# Nanobody substitutions against NADH-quinone oxidoreductase subunit C

The target is NADH-quinone oxidoreductase subunit C from the TACK group.

Target sequence: MGLLKVEEEVVETLKRTFPEYVVEAKVQREKRVTVVVKRERLVEIARFLRDNLQFDHIASVSGVDYPEKNEFMVVYHVWSIPKKVLVALKTSVPRDNPHLSSLISVWEGVNYFERETWEMFGIIFDGHPNLSRFLLPEDWDRGFPFRKDFKLRTKPE

Starting nanobody, numbered sequentially along the chain: QVQLQESGGGLVQAGGSLRLSCAASGSFKIITSSDWDRQAPGKQRELVATIGILGITNYADSVKGRFTISRDNAKNTVYLQMNSLKPEDTAVYYCNAHVLGEDFRTEKYWGQGTQVTVSS

Co-folded model of the target and the binder:
Amino acid sequence: MGLLKVEEEVVETLKRTFPEYVVEAKVQREKRVTVVVKRERLVEIARFLRDNLQFDHIASVSGVDYPEKNEFMVVYHVWSIPKKVLVALKTSVPRDNPHLSSLISVWEGVNYFERETWEMFGIIFDGHPNLSRFLLPEDWDRGFPFRKDFKLRTKPE
Amino acid sequence: QVQLQESGGGLVQAGGSLRLSCAASGSFKIITSSDWDRQAPGKQRELVATIGILGITNYADSVKGRFTISRDNAKNTVYLQMNSLKPEDTAVYYCNAHVLGEDFRTEKYWGQGTQVTVSS
Repeated sequence: MGLLKVEEEVVETLKRTFPEYVVEAKVQREKRVTVVVKRERLVEIARFLRDNLQFDHIASVSGVDYPEKNEFMVVYHVWSIPKKVLVALKTSVPRDNPHLSSLISVWEGVNYFERETWEMFGIIFDGHPNLSRFLLPEDWDRGFPFRKDFKLRTKPE
Repeated sequence: QVQLQESGGGLVQAGGSLRLSCAASGSFKIITSSDWDRQAPGKQRELVATIGILGITNYADSVKGRFTISRDNAKNTVYLQMNSLKPEDTAVYYCNAHVLGEDFRTEKYWGQGTQVTVSS
């Protein structure tokens, strides 16, 4: 019963602390935890991970398009160096109202990752200081290239 | 809003044992961390034991191997098991806890203290 004990305790602590907002929490494998949360308490859960569970190193932010569900999923990967555990903190947003609070107030390292996610998917991180293009051309007006329904139009001659 | 209530203190002979309890009541999400401190007459308050949210503990050198801090999240209670008690352990023991509230803010609370007296 000691194998995966830290991972299991992280999962059980999240479920106990946020029972209304943790949709799913599980040990994915050794040193890897997955947590799906409702976006309404994303900041509070992220702050809890940082402050109380020592997840203070952001590794990535990415998006996933689920057009069949009319949703995007946003995935934050965060490390606890002392625990050597990675948490995938996930939340869904409606595709037609794709807002969530930025986690910049929790981990400053999300800055460019959230910008990239906005630029590619059109997912809006409320409270982010600068959601502007930096990967696509500055005058880009062709939509969001990582959406599954993206189509590149040719200009008429 | 949140109250901490210590119990389990009293008079015990050297070599004996006591178990202190610190029960949290009120409306809150979870105890995030808790400490037991003690203060003997004329001395500074000293940290005795700590327990974090995942059950990681730490102890003052003077009590290592004799005292055990534990927590029961279902009862919102923190315990200090004190074994092999010495007259030097005589003090008022105070619990404190950091508690995540319903508003998702963490606040620190203190109990009133419980007297432990260890006779020769």

Every structure and binding outcome described here is computed, not measured.

## Design 1

Q: What happens on changing the binder's leucine 54 to asparagine in CDR2?

A: The design scores below the start, which stays the running best. A polar amide replaces a hydrophobic side chain of similar size. Neither binder is placed reliably on the target, so no contact explains the drop.

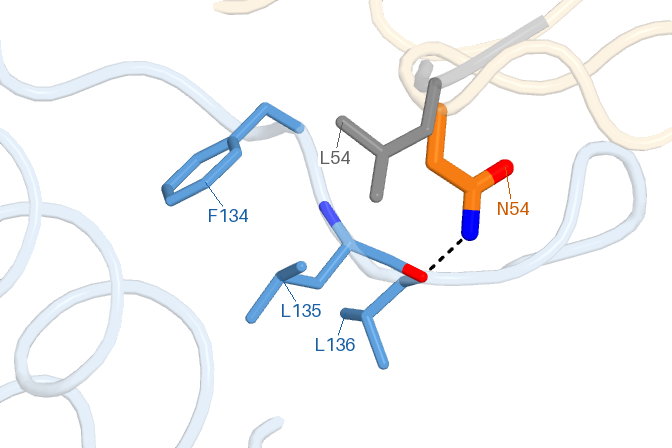
Leucine 54 (gray) to asparagine (orange), with target Phe134, Leu135 and Leu136 (blue) and the two binders superimposed. Each close-up shows one of several predicted models, with close polar atoms joined by dashes; some don't hold up in repeat predictions, and the text doesn't count them.

## Design 2

Q: How does the binder fare with phenylalanine 104 to methionine in CDR3?

A: This substitution is predicted to destabilize the complex and is dropped. It trades a rigid aromatic ring for a flexible chain, with the binding position uncertain both before and after.

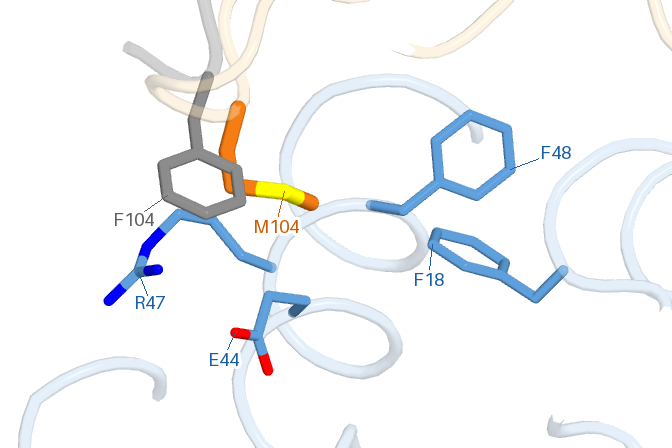
Phenylalanine 104 to methionine, binders superimposed, with target Phe18, Glu44, Arg47 and Phe48.

## Design 3

Q: What is the effect of leucine 54 to arginine in the binder?

A: It scores below the running best, so Leu54 stays. Arginine can form salt bridges, but adding its positive charge produces no dependable model of the complex.

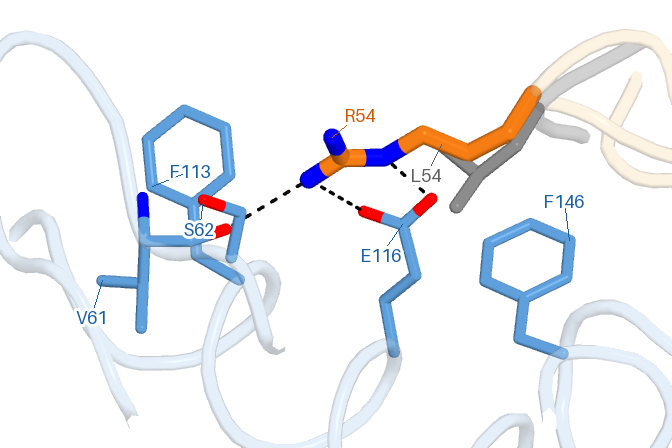
Leucine 54 to arginine, binders superimposed, with target Phe113, Glu116 and Phe146.

## Design 4

Q: In the binder's CDR1, what comes of lysine 29 to tyrosine?

A: The result scores below the running best and is set aside. An aromatic ring replaces a positive charge, and the binder's placement remains too uncertain to suggest a cause.

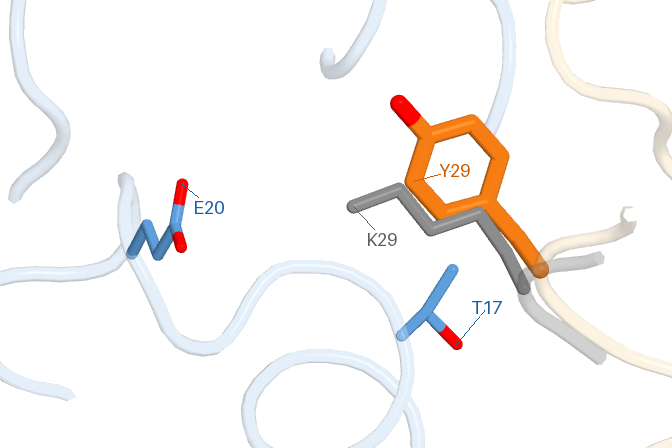
Lysine 29 to tyrosine, with target Thr17 and Glu20.

## Design 5

Q: How does the binder respond to leucine 54 to tryptophan?

A: Tryptophan is predicted to destabilize the complex, and leucine is retained. Its much larger nonpolar surface is not enough to settle the binder on a definite site.

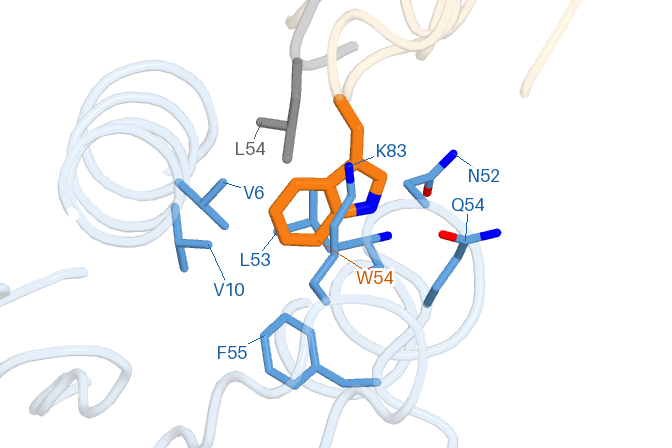
Leucine 54 to tryptophan, with target Val6, Val10, Leu53 and Lys83.

## Design 6

Q: What follows from isoleucine 53 to asparagine in the binder's CDR2?

A: The design scores below the running best, so Ile53 remains. Losing a hydrophobic side chain may be costly, though there are no trustworthy contacts to test that idea.

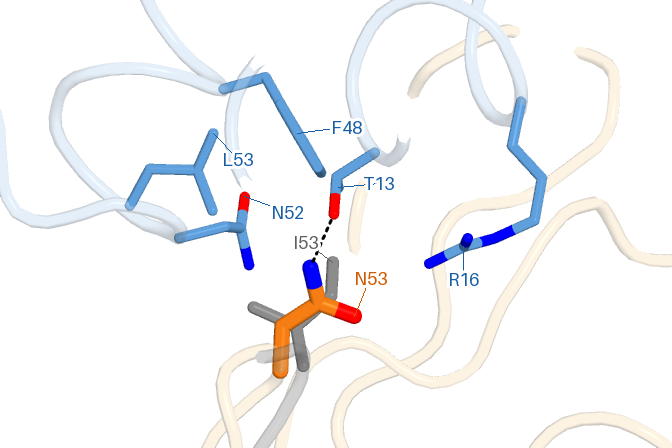
Isoleucine 53 to asparagine, with target Thr13, Phe48, Asn52 and Leu53.

## Design 7

Q: In the binder's CDR3, what does leucine 100 to asparagine do?

A: It is predicted to destabilize the complex and is discarded. The amide offers hydrogen bonds in place of hydrophobic surface, but where the binder sits is still unresolved.

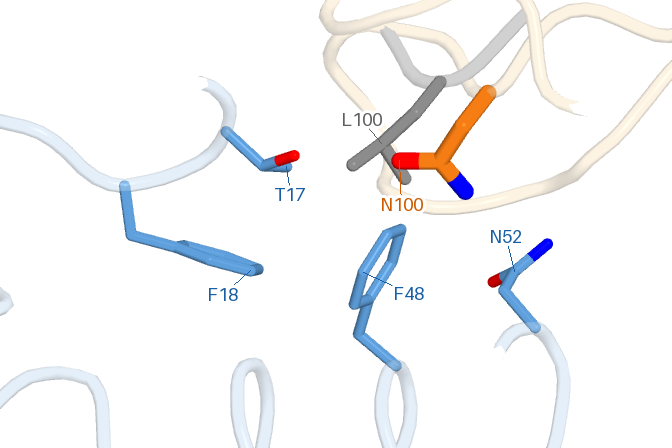
Leucine 100 to asparagine, with target Thr17, Phe18, Phe48 and Asn52.

## Design 8

Q: What if the binder combines leucine 54 to tyrosine, leucine 100 to alanine and phenylalanine 104 to tyrosine?

A: Together they score below the running best, and none is kept. Position 54 gains a ring, 100 shrinks to a methyl group and 104 gains a hydroxyl. Their effects cannot be separated, and no credible interface emerges.

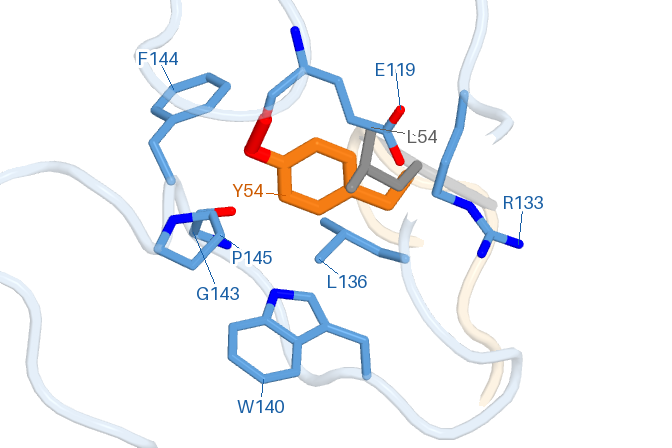
Leucine 54 to tyrosine, binders superimposed, with target Glu119, Arg133, Trp140 and Phe144.

## Design 9

Q: How does the binder do with lysine 29 to proline, isoleucine 30 to proline and isoleucine 53 to tryptophan?

A: This set is predicted to destabilize the complex and is dropped. Adjacent prolines restrict the CDR1 backbone while tryptophan enlarges CDR2, but the modelled arrangement is too doubtful to show whether either matters.

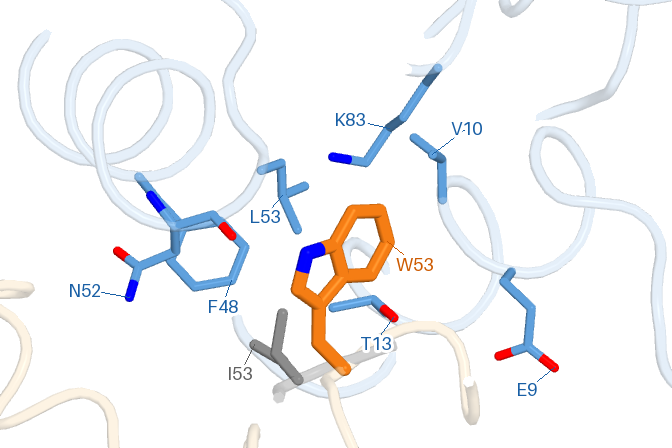
Isoleucine 53 to tryptophan, with target Thr13, Phe48, Asn52 and Leu53.

## Design 10

Q: What results from pairing isoleucine 53 to lysine with leucine 54 to asparagine in the binder?

A: The pair scores below the running best, which is still the start. Two hydrophobic CDR2 residues become polar, making them harder to bury, although no binding site is defined well enough to confirm that as the cause.

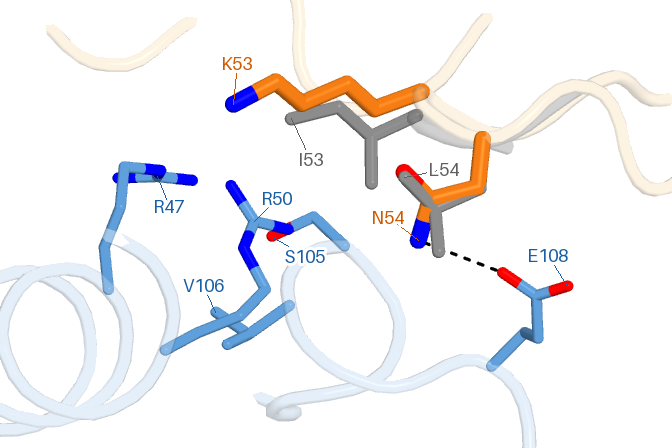
Isoleucine 53 to lysine and leucine 54 to asparagine, binders superimposed, with target Arg47, Arg50 and Glu108.

## Design 11

Q: What is the effect of leucine 100 to tyrosine in the binder?

A: The design scores far above the start and becomes the running best. The binder now takes a well-defined position, with Tyr100 resting against target Thr17, Phe18 and Phe48.

This substitution is made alone, so the gain belongs to it. A plausible reason is that tyrosine's broad, flat ring fits against the target's phenylalanines in a way that the smaller leucine and asparagine cannot.

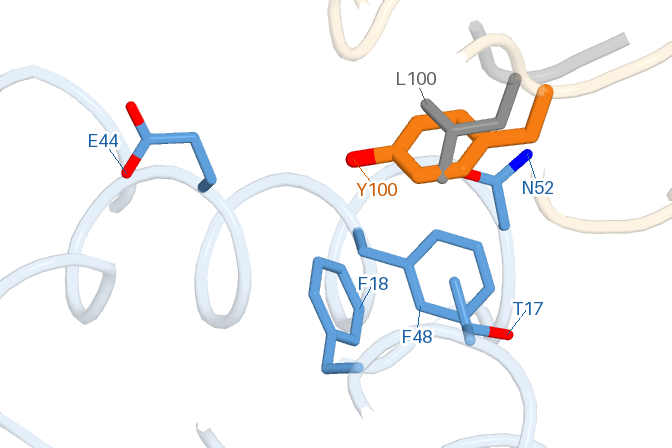
Leucine 100 to tyrosine, with target Thr17, Phe18, Glu44, Phe48 and Asn52.

## Design 12

Q: What happens with threonine 32 to tyrosine in the binder's CDR1, plus leucine 54 to isoleucine?

A: The pair scores far below the running best, and neither is kept. Beforehand, binder Thr32 only grazes target Asn52, while binder Leu54 lies against target Glu9, Val10, Leu53 and Lys83. Afterward, the binder has no reliable placement.

Tyrosine may be too bulky for position 32, or isoleucine's shape may fit poorly at 54. The design does not distinguish these possibilities.

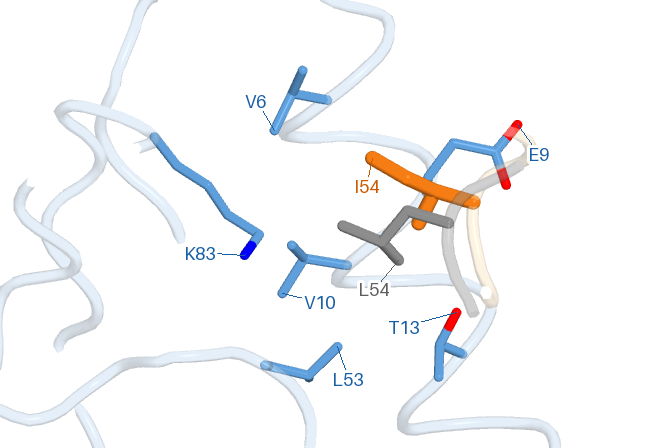
Leucine 54 to isoleucine, binders superimposed, with target Glu9, Val10, Leu53 and Lys83.

## Design 13

Q: How does the binder fare with lysine 29 to arginine and leucine 54 to valine?

A: These substitutions are predicted to stabilize the complex, and both join Tyr100 in the running best. Binder Lys29 simply leans on target Thr17. Arg29 keeps that contact, hydrogen-bonds to the Thr17 backbone and forms a salt bridge with target Glu20. The shorter Val54 still meets target Glu9 and Lys83 but no longer reaches Val10 or Leu53. Binder Glu102 also comes near target Glu20, a possible repulsion.

Arginine's guanidinium group can serve several partners at once, which may outweigh these apparent costs, but neither substitution is tested alone.

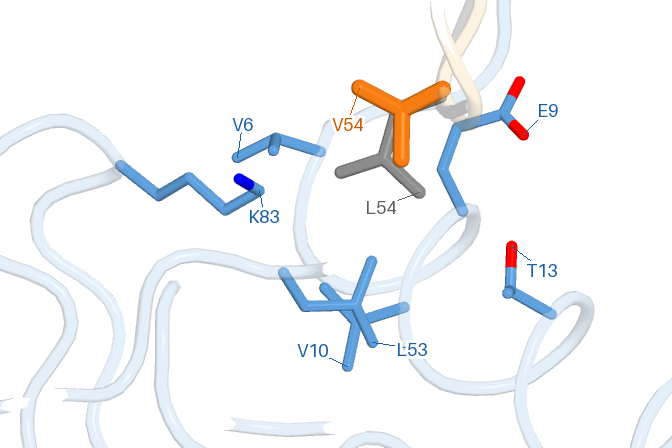
Leucine 54 to valine, with target Glu9, Val10, Leu53 and Lys83.

## Design 14

Q: What comes of isoleucine 30 to threonine, isoleucine 56 to threonine and phenylalanine 104 to tryptophan, one in each binder CDR?

A: The combination scores above the running best and replaces it. Binder Ile30 sits against target Arg16, Thr17 and Phe48, whereas Thr30 hydrogen-bonds to Arg16 while still touching the others. Position 56 makes no lasting target contact in either form. Trp104 lies against target Phe18, Arg41 and Glu44, as Phe104 does.

Elsewhere, binder Glu102 is no longer close to target Glu20, but framework Arg71 approaches target Arg16, exchanging one like-charge pairing for another. The new hydrogen bond or the larger ring could explain the gain, though their shares are unknown.

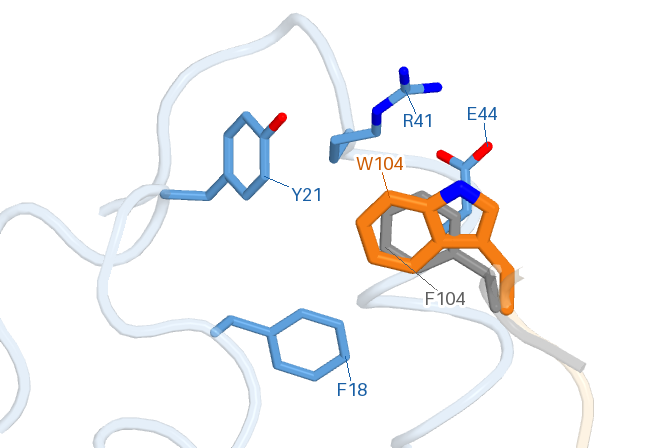
Phenylalanine 104 to tryptophan, with target Phe18, Tyr21, Arg41 and Glu44.

## Design 15

Q: In the binder's CDR3, what follows from tyrosine 100 to proline together with tryptophan 104 to tyrosine?

A: They are predicted to destabilize the complex greatly, so the running best is unchanged. Tyr100 and Trp104 both touch target Phe18 and its surroundings, and with them replaced the binder's position becomes uncertain. Proline removes the aromatic ring at 100 and constrains the backbone. Design 11 makes that the likelier cause, but the change at 104 may contribute.

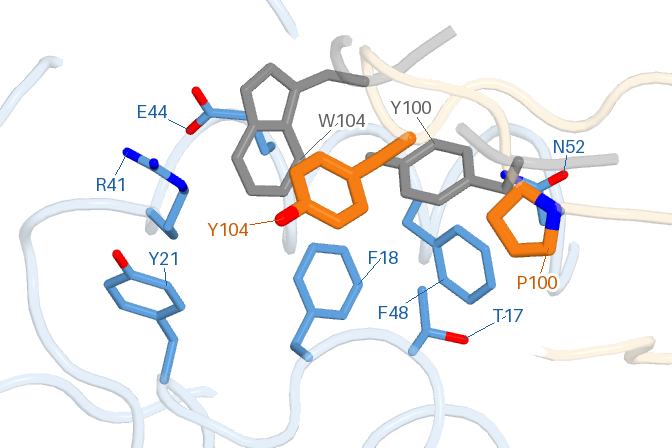
Tyrosine 100 to proline and tryptophan 104 to tyrosine, with target Thr17, Phe18, Arg41, Glu44 and Phe48.

## What this target wants from a binder

Design 14 is the overall best and scores far above the start, with a confidently modelled interface. It carries Arg29, Thr30, Val54, Thr56, Tyr100 and Trp104.

Final sequence: QVQLQESGGGLVQAGGSLRLSCAASGSFRTITSSDWDRQAPGKQRELVATIGIVGTTNYADSVKGRFTISRDNAKNTVYLQMNSLKPEDTAVYYCNAHVYGEDWRTEKYWGQGTQVTVSS

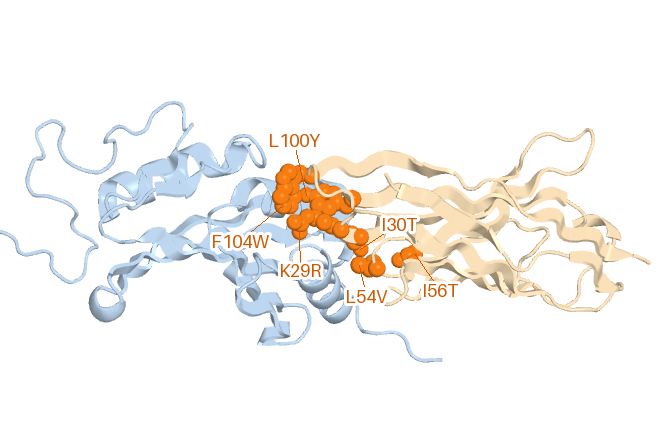
The whole final complex, with the target pale blue, the binder pale orange and the side chains that differ from the start as orange spheres.

The predictions favor a binder that covers the largely helical surface around target Thr17, Phe18 and Phe48. The clearest preference is for aromatic tyrosine at binder position 100. A second ring at 104, tryptophan in the best design, extends the coverage to target Arg41 and Glu44.

In CDR2, the favored residues are hydrophobic and moderate in size: binder Ile53 against target Thr13, Phe48, Asn52 and Leu53, and valine or leucine at 54. In CDR1, they are hydrogen-bonding residues: Arg29 for target Glu20 and the Thr17 backbone, and Thr30 for target Arg16, which framework Asn73 also touches. Support for Arg29, Thr30, Val54 and Trp104 comes only from combined substitutions.

The predictions argue against asparagine at binder positions 53, 54 or 100, arginine or tryptophan at 54, tyrosine at 29 and methionine at 104, although each is tested only in a binder lacking a defined site. Once the interface forms, they strongly disfavor Tyr32 paired with Ile54, and Pro100 paired with Tyr104.